The target is the cellobiose-specific IIA component of a PTS system from Bacillota.

Target sequence: MDGQSSLEVAMQLIMYGGEAKSCALEAITAAKKQEFNEATEKLSQAQAALLEAHHAQMDMLAREARGEKNEINLFMIHGQDHLMTSIAFVDLAKEIVALYQKIEK

Starting minibinder sequence: MTDEEAEEAIRLAGSDDPADRRRAAELLLENTVSSEDPRDRFLSVAAASSLKFAVRQGDPADMERAGEIYKGLVRLFRRRAQ

Co-folded model of the target and the binder:
């Protein structure tokens, strides 16, 4: 099996998950400053990063379904943590931005 | 996971109805693969989350791919459990 392939997937999950969290945080920061065009753009960037991480996860699962054994280690577990928490974080960031928009009215 | 539960999950994952596909993922999470290998349990959770994400996104290509991956993994896990 290709251990580098498993590491590459883990790195993609960490990178895109981290990017999604960072963009979502920037969206909240922008919303606090009433910069809602910037907030919306950052939420869109966060969603795009989640999609990239999702595709990397699907690629790994497809290889496993074909019988290729991926290495499961703390790196891979950490990558999954980033993806799972990033999905939830982006969802909450969307709500927070919407709340600031509502408050301004 | 029993053979009956696995067959139901596979059937629901192949459905055109997104609610059925969500139910398939829930069945997998509620009935994690009975295996001494934690890899199988980890991959079960990952597959369920991938299917739920694909259904939420609503992209037919992603949903079809996630469903096929899910079915392949369930069949593989059942084979290993023998």
């Amino acid at each position: 099996m290709d251990g580098q392939s498993s590491l590459e997937v883990a790195m993609q999950l960490i990178m895109y998950g981290g990017e999604a969290k960072s963009c979502a945080l920037e969206a909240i920061t922008a919303a606090k400053k009433q910069e809602f065009n910037e907030a919306t753009e950052k939420l869109s960037q966060a969603q795009a990063a989640l999609l990239e991480a999702h595709h990397a996860q699907m690629d790994m699962l497809a290889r496993e379904a074909r019988g290729e054994k991926n290495e499961i280690n703390l790196f891979m577990i950490h990558g999954q943590d980033h993806l799972m928490t990033s999905i939830a974080f982006v969802d909450l960031a969307k709500e927070i931005v919407a709340l600031y928009q509502k408050i301004e009215k | 996971m029993t053979d009956e539960e696995a067959e139901e999950a596979i059937r629901l994952a192949g459905s055109d109805d997104p609610a059925d596909r969500r139910r398939a993922a829930e069945l997998l999470l509620e009935n994690t693969v009975s295996s001494e290998d934690p890899r199988d349990r980890f991959l079960s959770v990952a597959a369920a989350s991938s299917l739920k994400f694909a259904v939420r996104q609503g992209d037919p290509a992603d949903m079809e791919r996630a469903g096929e991956i899910y079915k392949g993994l369930v069949r593989l896990f059942r084979r290993r459990a023998q």

Every structure and change in binding described here is predicted, not measured.

The first variant makes two swaps in the binder's helix 4, Leu73→Ile and Leu76→His. Leu73 rests against the target's Leu61, Glu64 and Ala65, while Leu76 only grazes Glu64. Benchmarked against the starting design, our initial reference, the variant ranks lower for predicted binding. No reliable bound arrangement emerges. Isoleucine's different branching may fit poorly, though the histidine could also be responsible.

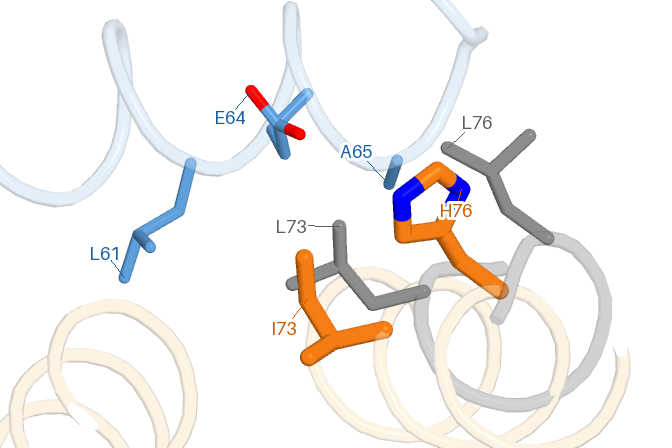
Leu73→Ile and Leu76→His beside target Leu61, Glu64 and Ala65, with old side chains gray, new ones orange and target residues blue. Here and below, any dashes link polar atoms that lie close in one sampled model; the description keeps to bonds found in a majority of the models.

Next come Ser49→His and Arg56→Lys in helix 3. Ser49 touches target Met84, and Arg56 forms a salt bridge with target Asp91 while sitting near the target's positive Lys94. With these swaps, predicted binding improves, and the variant becomes the reference on which further swaps are made. His49 still meets Met84, and Lys56 keeps the bridge without the close approach to Lys94. Less repulsion may help, as may histidine's larger surface.

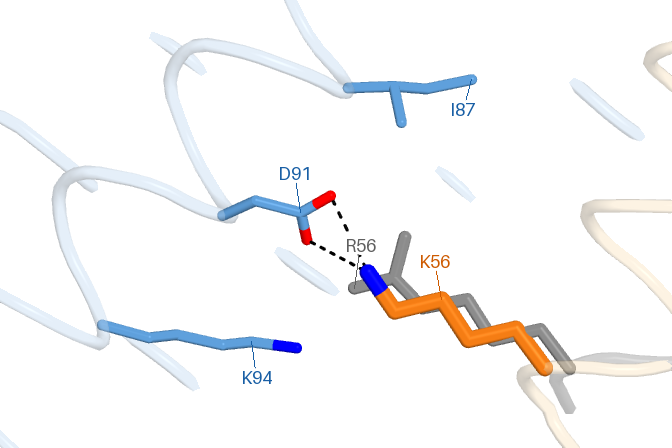
Arg56→Lys with target Ile87, Asp91 and Lys94.

Lys56→Glu and Arg65→Lys alter two charged positions. Lys56 pairs with target Asp91, while Arg65, in helix 4, pairs with target Asp59 and leans on Met58. The outcome is a predicted loss of binding. Lys65 preserves both contacts, but Glu56 puts a negative charge beside Asp91, making the charge reversal the likelier cause.

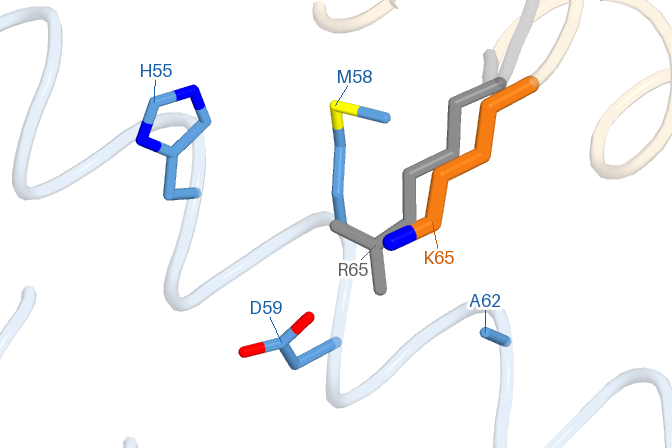
Arg65→Lys with target His55, Met58, Asp59 and Ala62.

Phe77→Ile changes a helix 4 residue that has no consistent contact with the target. Once it is introduced, the modelled interaction strengthens, and the swap joins the reference. Ile77 makes no lasting contact either, and a hydrogen bond from binder Ser50 to target Gln57 disappears. The contacts do not explain the gain.

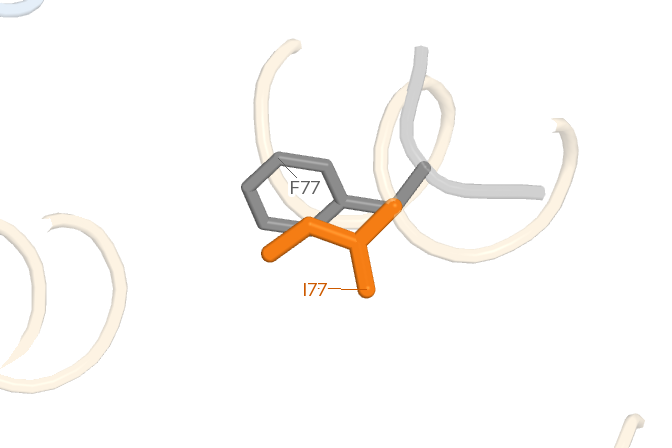
Phe77→Ile, with no target residue near enough to draw.

Another variant combines Gln57→Lys, Ala66→Trp and Ile69→Met. The binder's Gln57 brushes target Gln47 and Leu51, its Ala66 skims target Met58, and its Ile69 nestles against target Met58, Leu61 and Ala62. Compared with the reference, this variant ranks far lower for predicted binding. It cannot be placed confidently on the target. A bulky tryptophan and a longer side chain at 69 may crowd the patch around Met58.

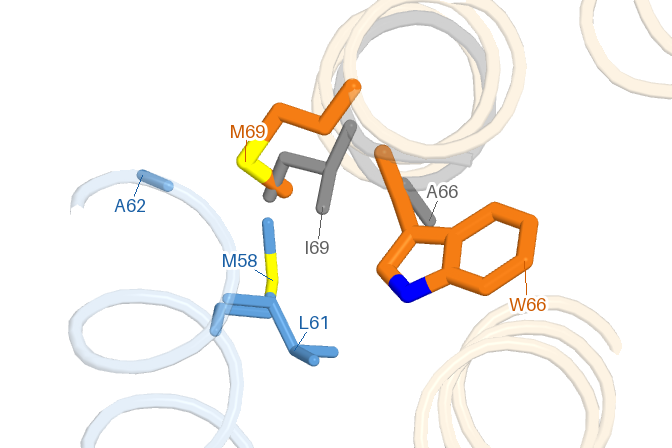
Ile69→Met and Ala66→Trp with target Met58, Leu61 and Ala62.

Gly72→Ala adds a methyl group where helix 4 lightly touches target Ala65. Here, predicted binding is essentially unaffected, and the reference keeps its glycine. Alanine makes the same glancing contact, suggesting that the methyl fits but adds little.

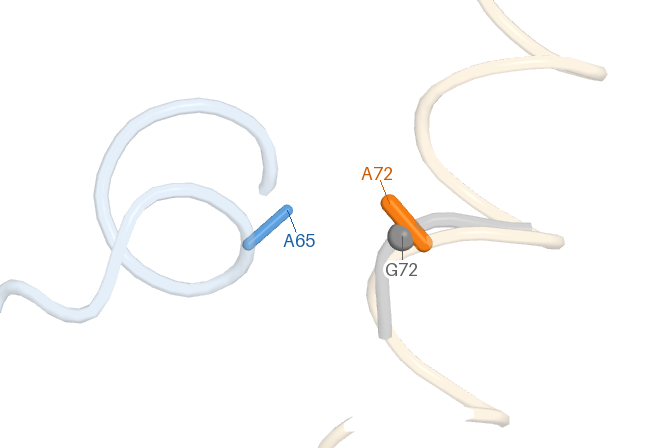
Gly72→Ala with target Ala65.

Gly72→Ala returns alongside Ser35→Val and Gln57→Thr. On the binder, Gly72 skims target Ala65, Ser35 lies in a loop without a regular target partner, and Gln57 grazes target Gln47 and Leu51. The result is a predicted gain in binding, and all three swaps enter the reference. Val35 finds no steady partner, Thr57 brushes only Leu51, and Ala72 still skims Ala65. Since the alanine was neutral alone, the other swaps or the combination probably matter, but the contacts do not reveal how.

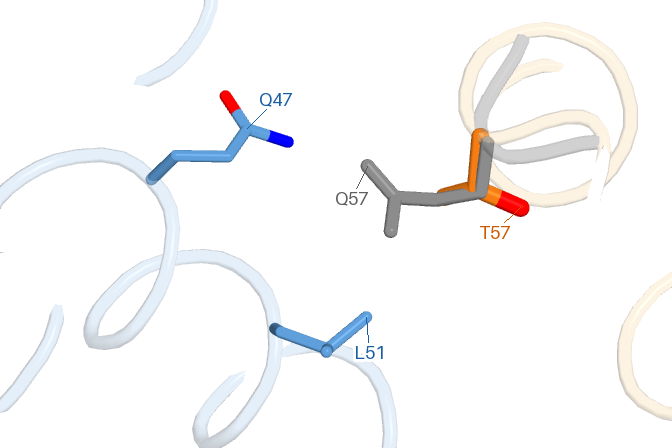
Gln57→Thr with target Gln47 and Leu51.

Phe53→Glu, Lys56→Asn and Ile69→Phe arrive together. Phe53, in helix 3, lies against target Leu50, Leu51, His54 and Ile87. Lys56 bridges to target Asp91, and Ile69 covers target Met58, Leu61 and Ala62. With the swaps in place, the predicted interaction weakens sharply, leaving no trustworthy model of the complex. Plausible causes include a charge in a greasy patch, a missing salt bridge and an oversized ring at 69.

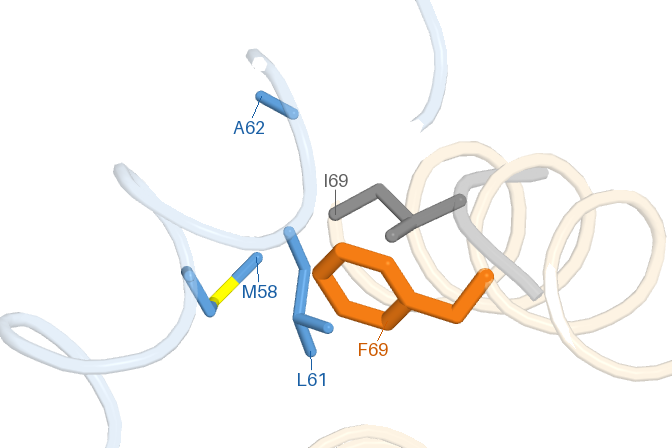
Ile69→Phe with target Met58, Leu61 and Ala62.

Phe53→Ala removes the ring from that same Leu50, Leu51, His54 and Ile87 patch, while Leu76→Lys replaces a residue grazing target Glu64 and Ala65. Set against the reference, the variant ranks lower for computed binding. Ala53 reaches only His54. Lys76 now rests on Ala65, and binder Arg65 gains packing against target Asp59, but these additions apparently cannot make up for the lost hydrophobic contact.

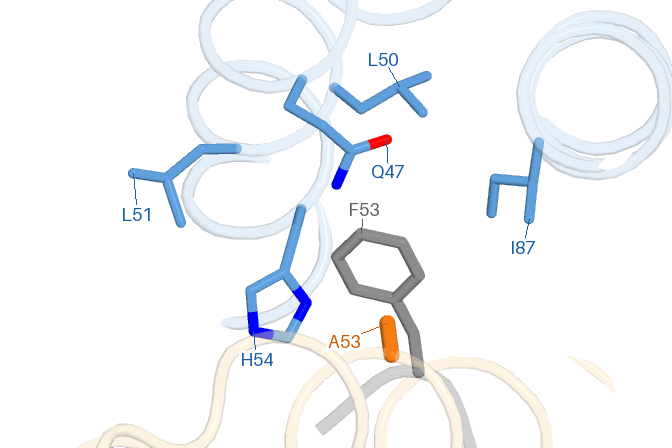
Phe53→Ala with target Gln47, Leu50, Leu51, His54 and Ile87.

The next set is Phe42→Met, Leu43→Val and Arg80→Lys. In helix 3, Phe42 contacts target Ile72, Met76, Ile77 and Gln80, and Leu43 contacts target Glu64 and Ile72. Arg80, in helix 4, sits near target Lys69. For this trio, predicted binding suffers badly. Met42 loses Gln80, Val43 loses Ile72, and Lys80 still faces a like charge. Thinner packing at two neighboring positions is the likely cost.

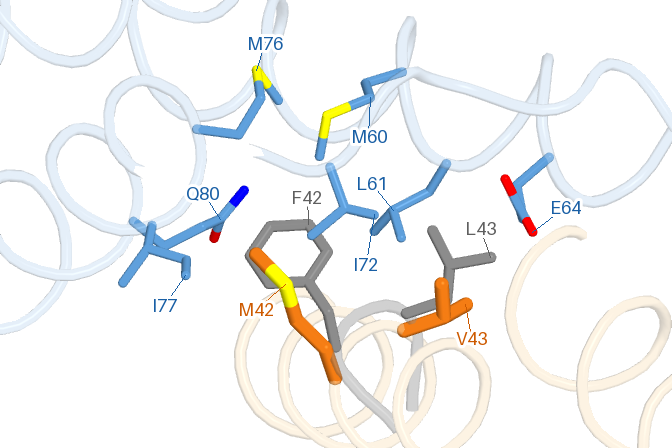
Phe42→Met and Leu43→Val with target residues including Glu64, Ile72, Met76, Ile77 and Gln80.

Ala47→Leu, Phe53→Leu and Arg80→Met follow. Ala47, in helix 3, just reaches target Leu61, Phe53 covers the patch around target Leu50, and Arg80 neighbors target Lys69. The outcome is a large loss of predicted binding, with no dependable placement of the binder. Crowding at 47 or loss of the ring at 53 may outweigh any relief from removing the charge at 80.

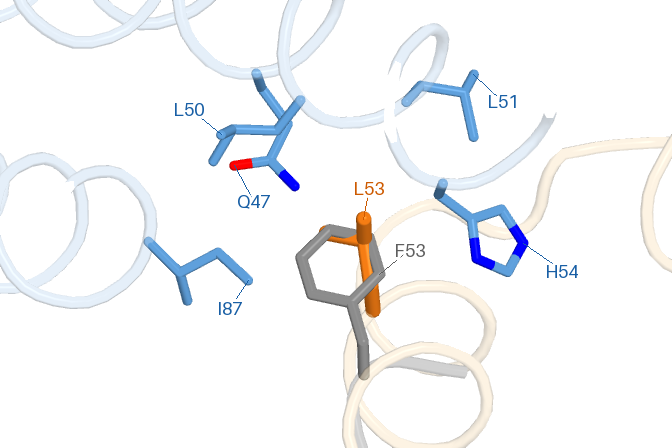
Phe53→Leu with target Gln47, Leu50, Leu51, His54 and Ile87.

Arg22→Thr changes a helix 2 residue with no persistent target contact. After the swap, the modelled interaction stays about the same, and the reference is retained. Threonine also makes no steady contact, as expected for a position outside the interface.

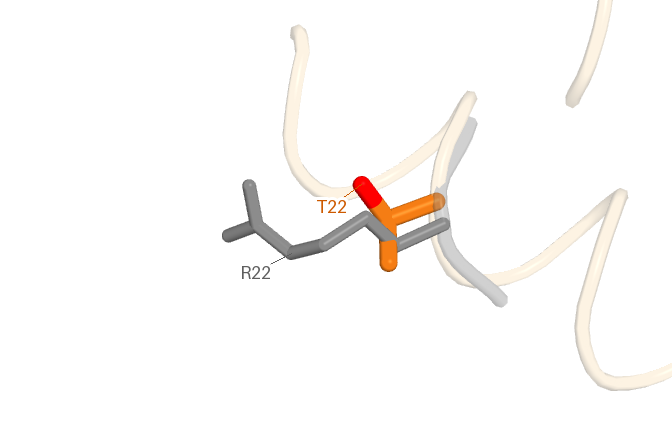
Arg22→Thr, with no target residue close enough to show.

Leu73→Gly strips away the side chain lying against target Leu61, Glu64 and Ala65. Benchmarked against the reference, this variant ranks far lower for predicted binding. No convincing complex is found, and here a single swap is responsible. Glycine probably both removes useful packing and loosens helix 4. The earlier variant containing Ile73 hints that leucine's shape matters too.

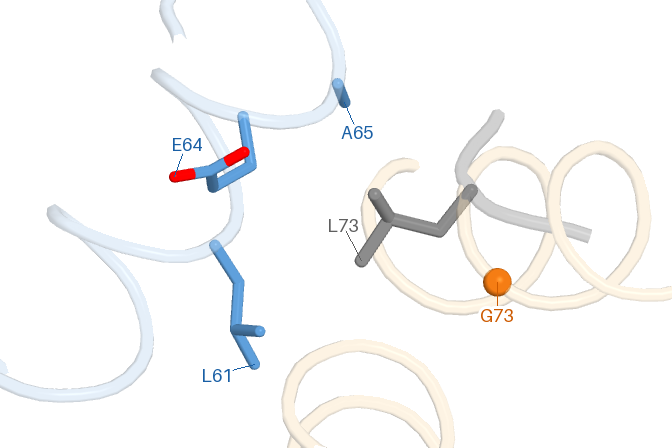
Leu73→Gly, laid onto the earlier design's pose, with target Leu61, Glu64 and Ala65.

Another combination is Ala47→Gly, Ala54→Ile and Ile69→Leu. The two binder alanines lightly touch target Leu61 and His54, respectively, while Ile69 sits on target Met58, Leu61 and Ala62. In this case, predicted binding suffers greatly, and the binder's position becomes uncertain. Glycine may destabilize helix 3, Ile54 may be too large, or Leu69 may have an unsuitable shape.

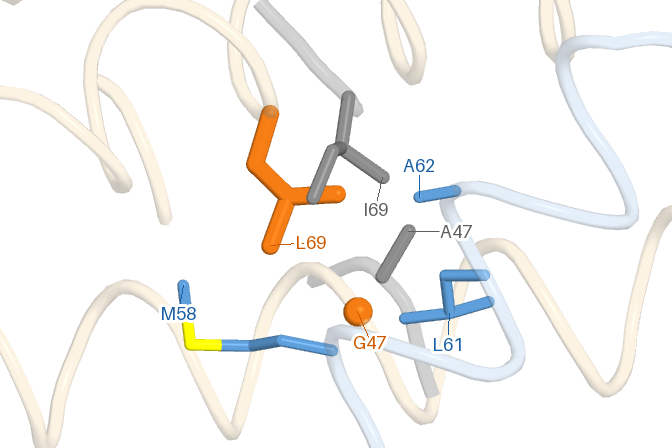
Ile69→Leu and Ala47→Gly with target Met58, Leu61 and Ala62.

Ala47→Met and Ser50→Tyr enlarge two small residues in helix 3. Ala47 brushes target Leu61, and Ser50 skims target His54, Gln57, Met58 and Leu61. The result is a steep drop in expected binding, without a credible bound structure. The helix may run so close to the target here that there is no room for large side chains.

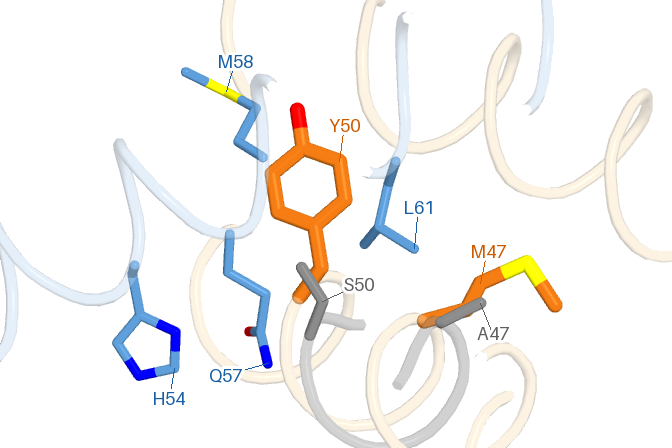
Ser50→Tyr and Ala47→Met with target His54, Gln57, Met58 and Leu61.

Arg39→Lys and Arg80→Lys both conserve charge. Arg39, in helix 3, forms a salt bridge with target Glu64, hydrogen bonds to the backbone of target Asn70, and lies against target Lys69 and Ile72. Arg80 is near that same Lys69. Once the lysines are introduced, the computed interaction weakens. Lys39 keeps its other contacts but loses Lys69, and Lys80 has no regular partner. Arginine's longer reach and flat tip may pack better at 39, although neither swap is tested alone.

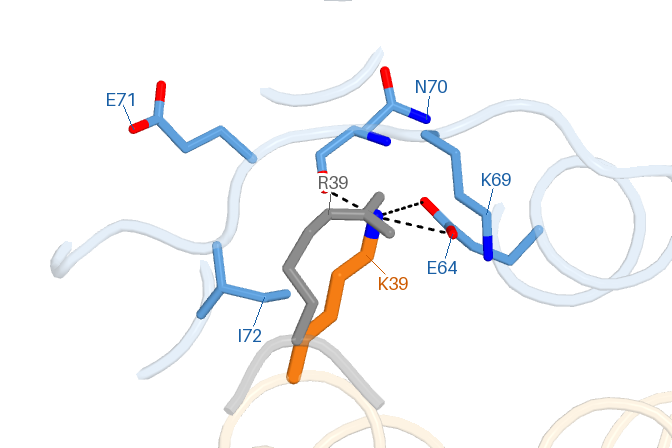
Arg39→Lys with target Glu64, Lys69, Asn70, Glu71 and Ile72.

Val45→Met, Phe53→Asp and Asp62→Phe span helices 3 and 4. Val45 grazes target Gln80, Phe53 covers target Leu50, Leu51, His54 and Ile87, and Asp62 hydrogen bonds to that His54. Relative to the reference, the variant ranks far lower for predicted binding. Met45 has no steady contact, and Asp53 touches only His54, forming a hydrogen bond. Phe62 settles against target Leu51, His54 and Met58, and binder Ser50 regains its hydrogen bond to target Gln57. These new contacts seem a poor trade for the ring at 53.

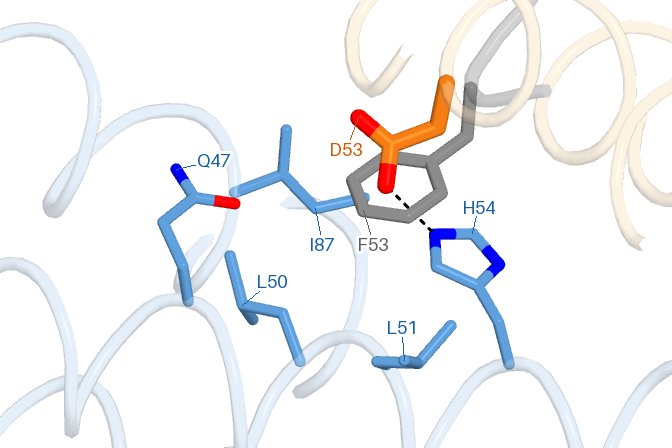
Phe53→Asp with target Gln47, Leu50, Leu51, His54 and Ile87.

The best design overall carries Ser35→Val, Ser49→His, Arg56→Lys, Gln57→Thr, Gly72→Ala and Phe77→Ile. It ranks far above the start for predicted binding, and its interface is modelled with confidence.

Final sequence: MTDEEAEEAIRLAGSDDPADRRRAAELLLENTVSVEDPRDRFLSVAAAHSLKFAVKTGDPADMERAGEIYKALVRLIRRRAQ

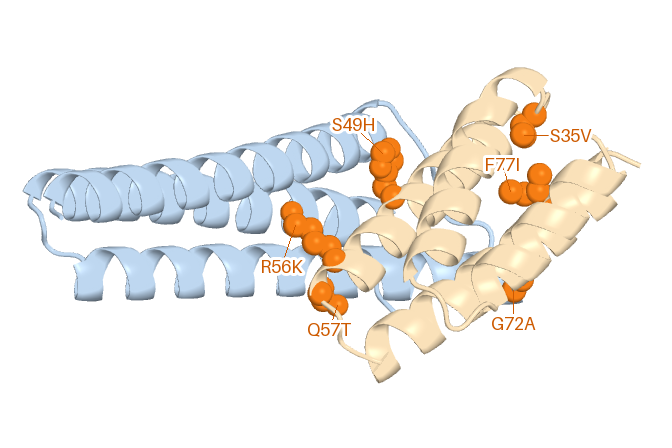
The final complex, with the target pale blue, the binder pale orange and side chains that differ from the start as orange spheres.

For this target, the predictions favor a hydrophobic face on binder helices 3 and 4. It has aromatic rings at 42, against target Ile72, Met76 and Ile77, and at 53, against target Leu50, Leu51, His54 and Ile87. The binder's aliphatic Leu43, Ala46, Ile69 and Leu73 cover the target stretch from Met58 to Ala65, and its His49 rests on target Met84. Of these, only Leu73 is tested by a lone swap, though every variant replacing Phe53 or Ile69 fares worse.

Around that face, the predictions favor positive side chains opposite the target's acids: Arg39 at Glu64, Lys56 at Asp91 and Arg65 at Asp59. Binder Asp62 adds a hydrogen bond to target His54. Judging mostly from combined swaps, the things to avoid in the binder are negative charge at 53 or 56, bulk at 47, 50, 54 or 66, smaller side chains at 42, 43 or 53, and glycine at 47 or 73.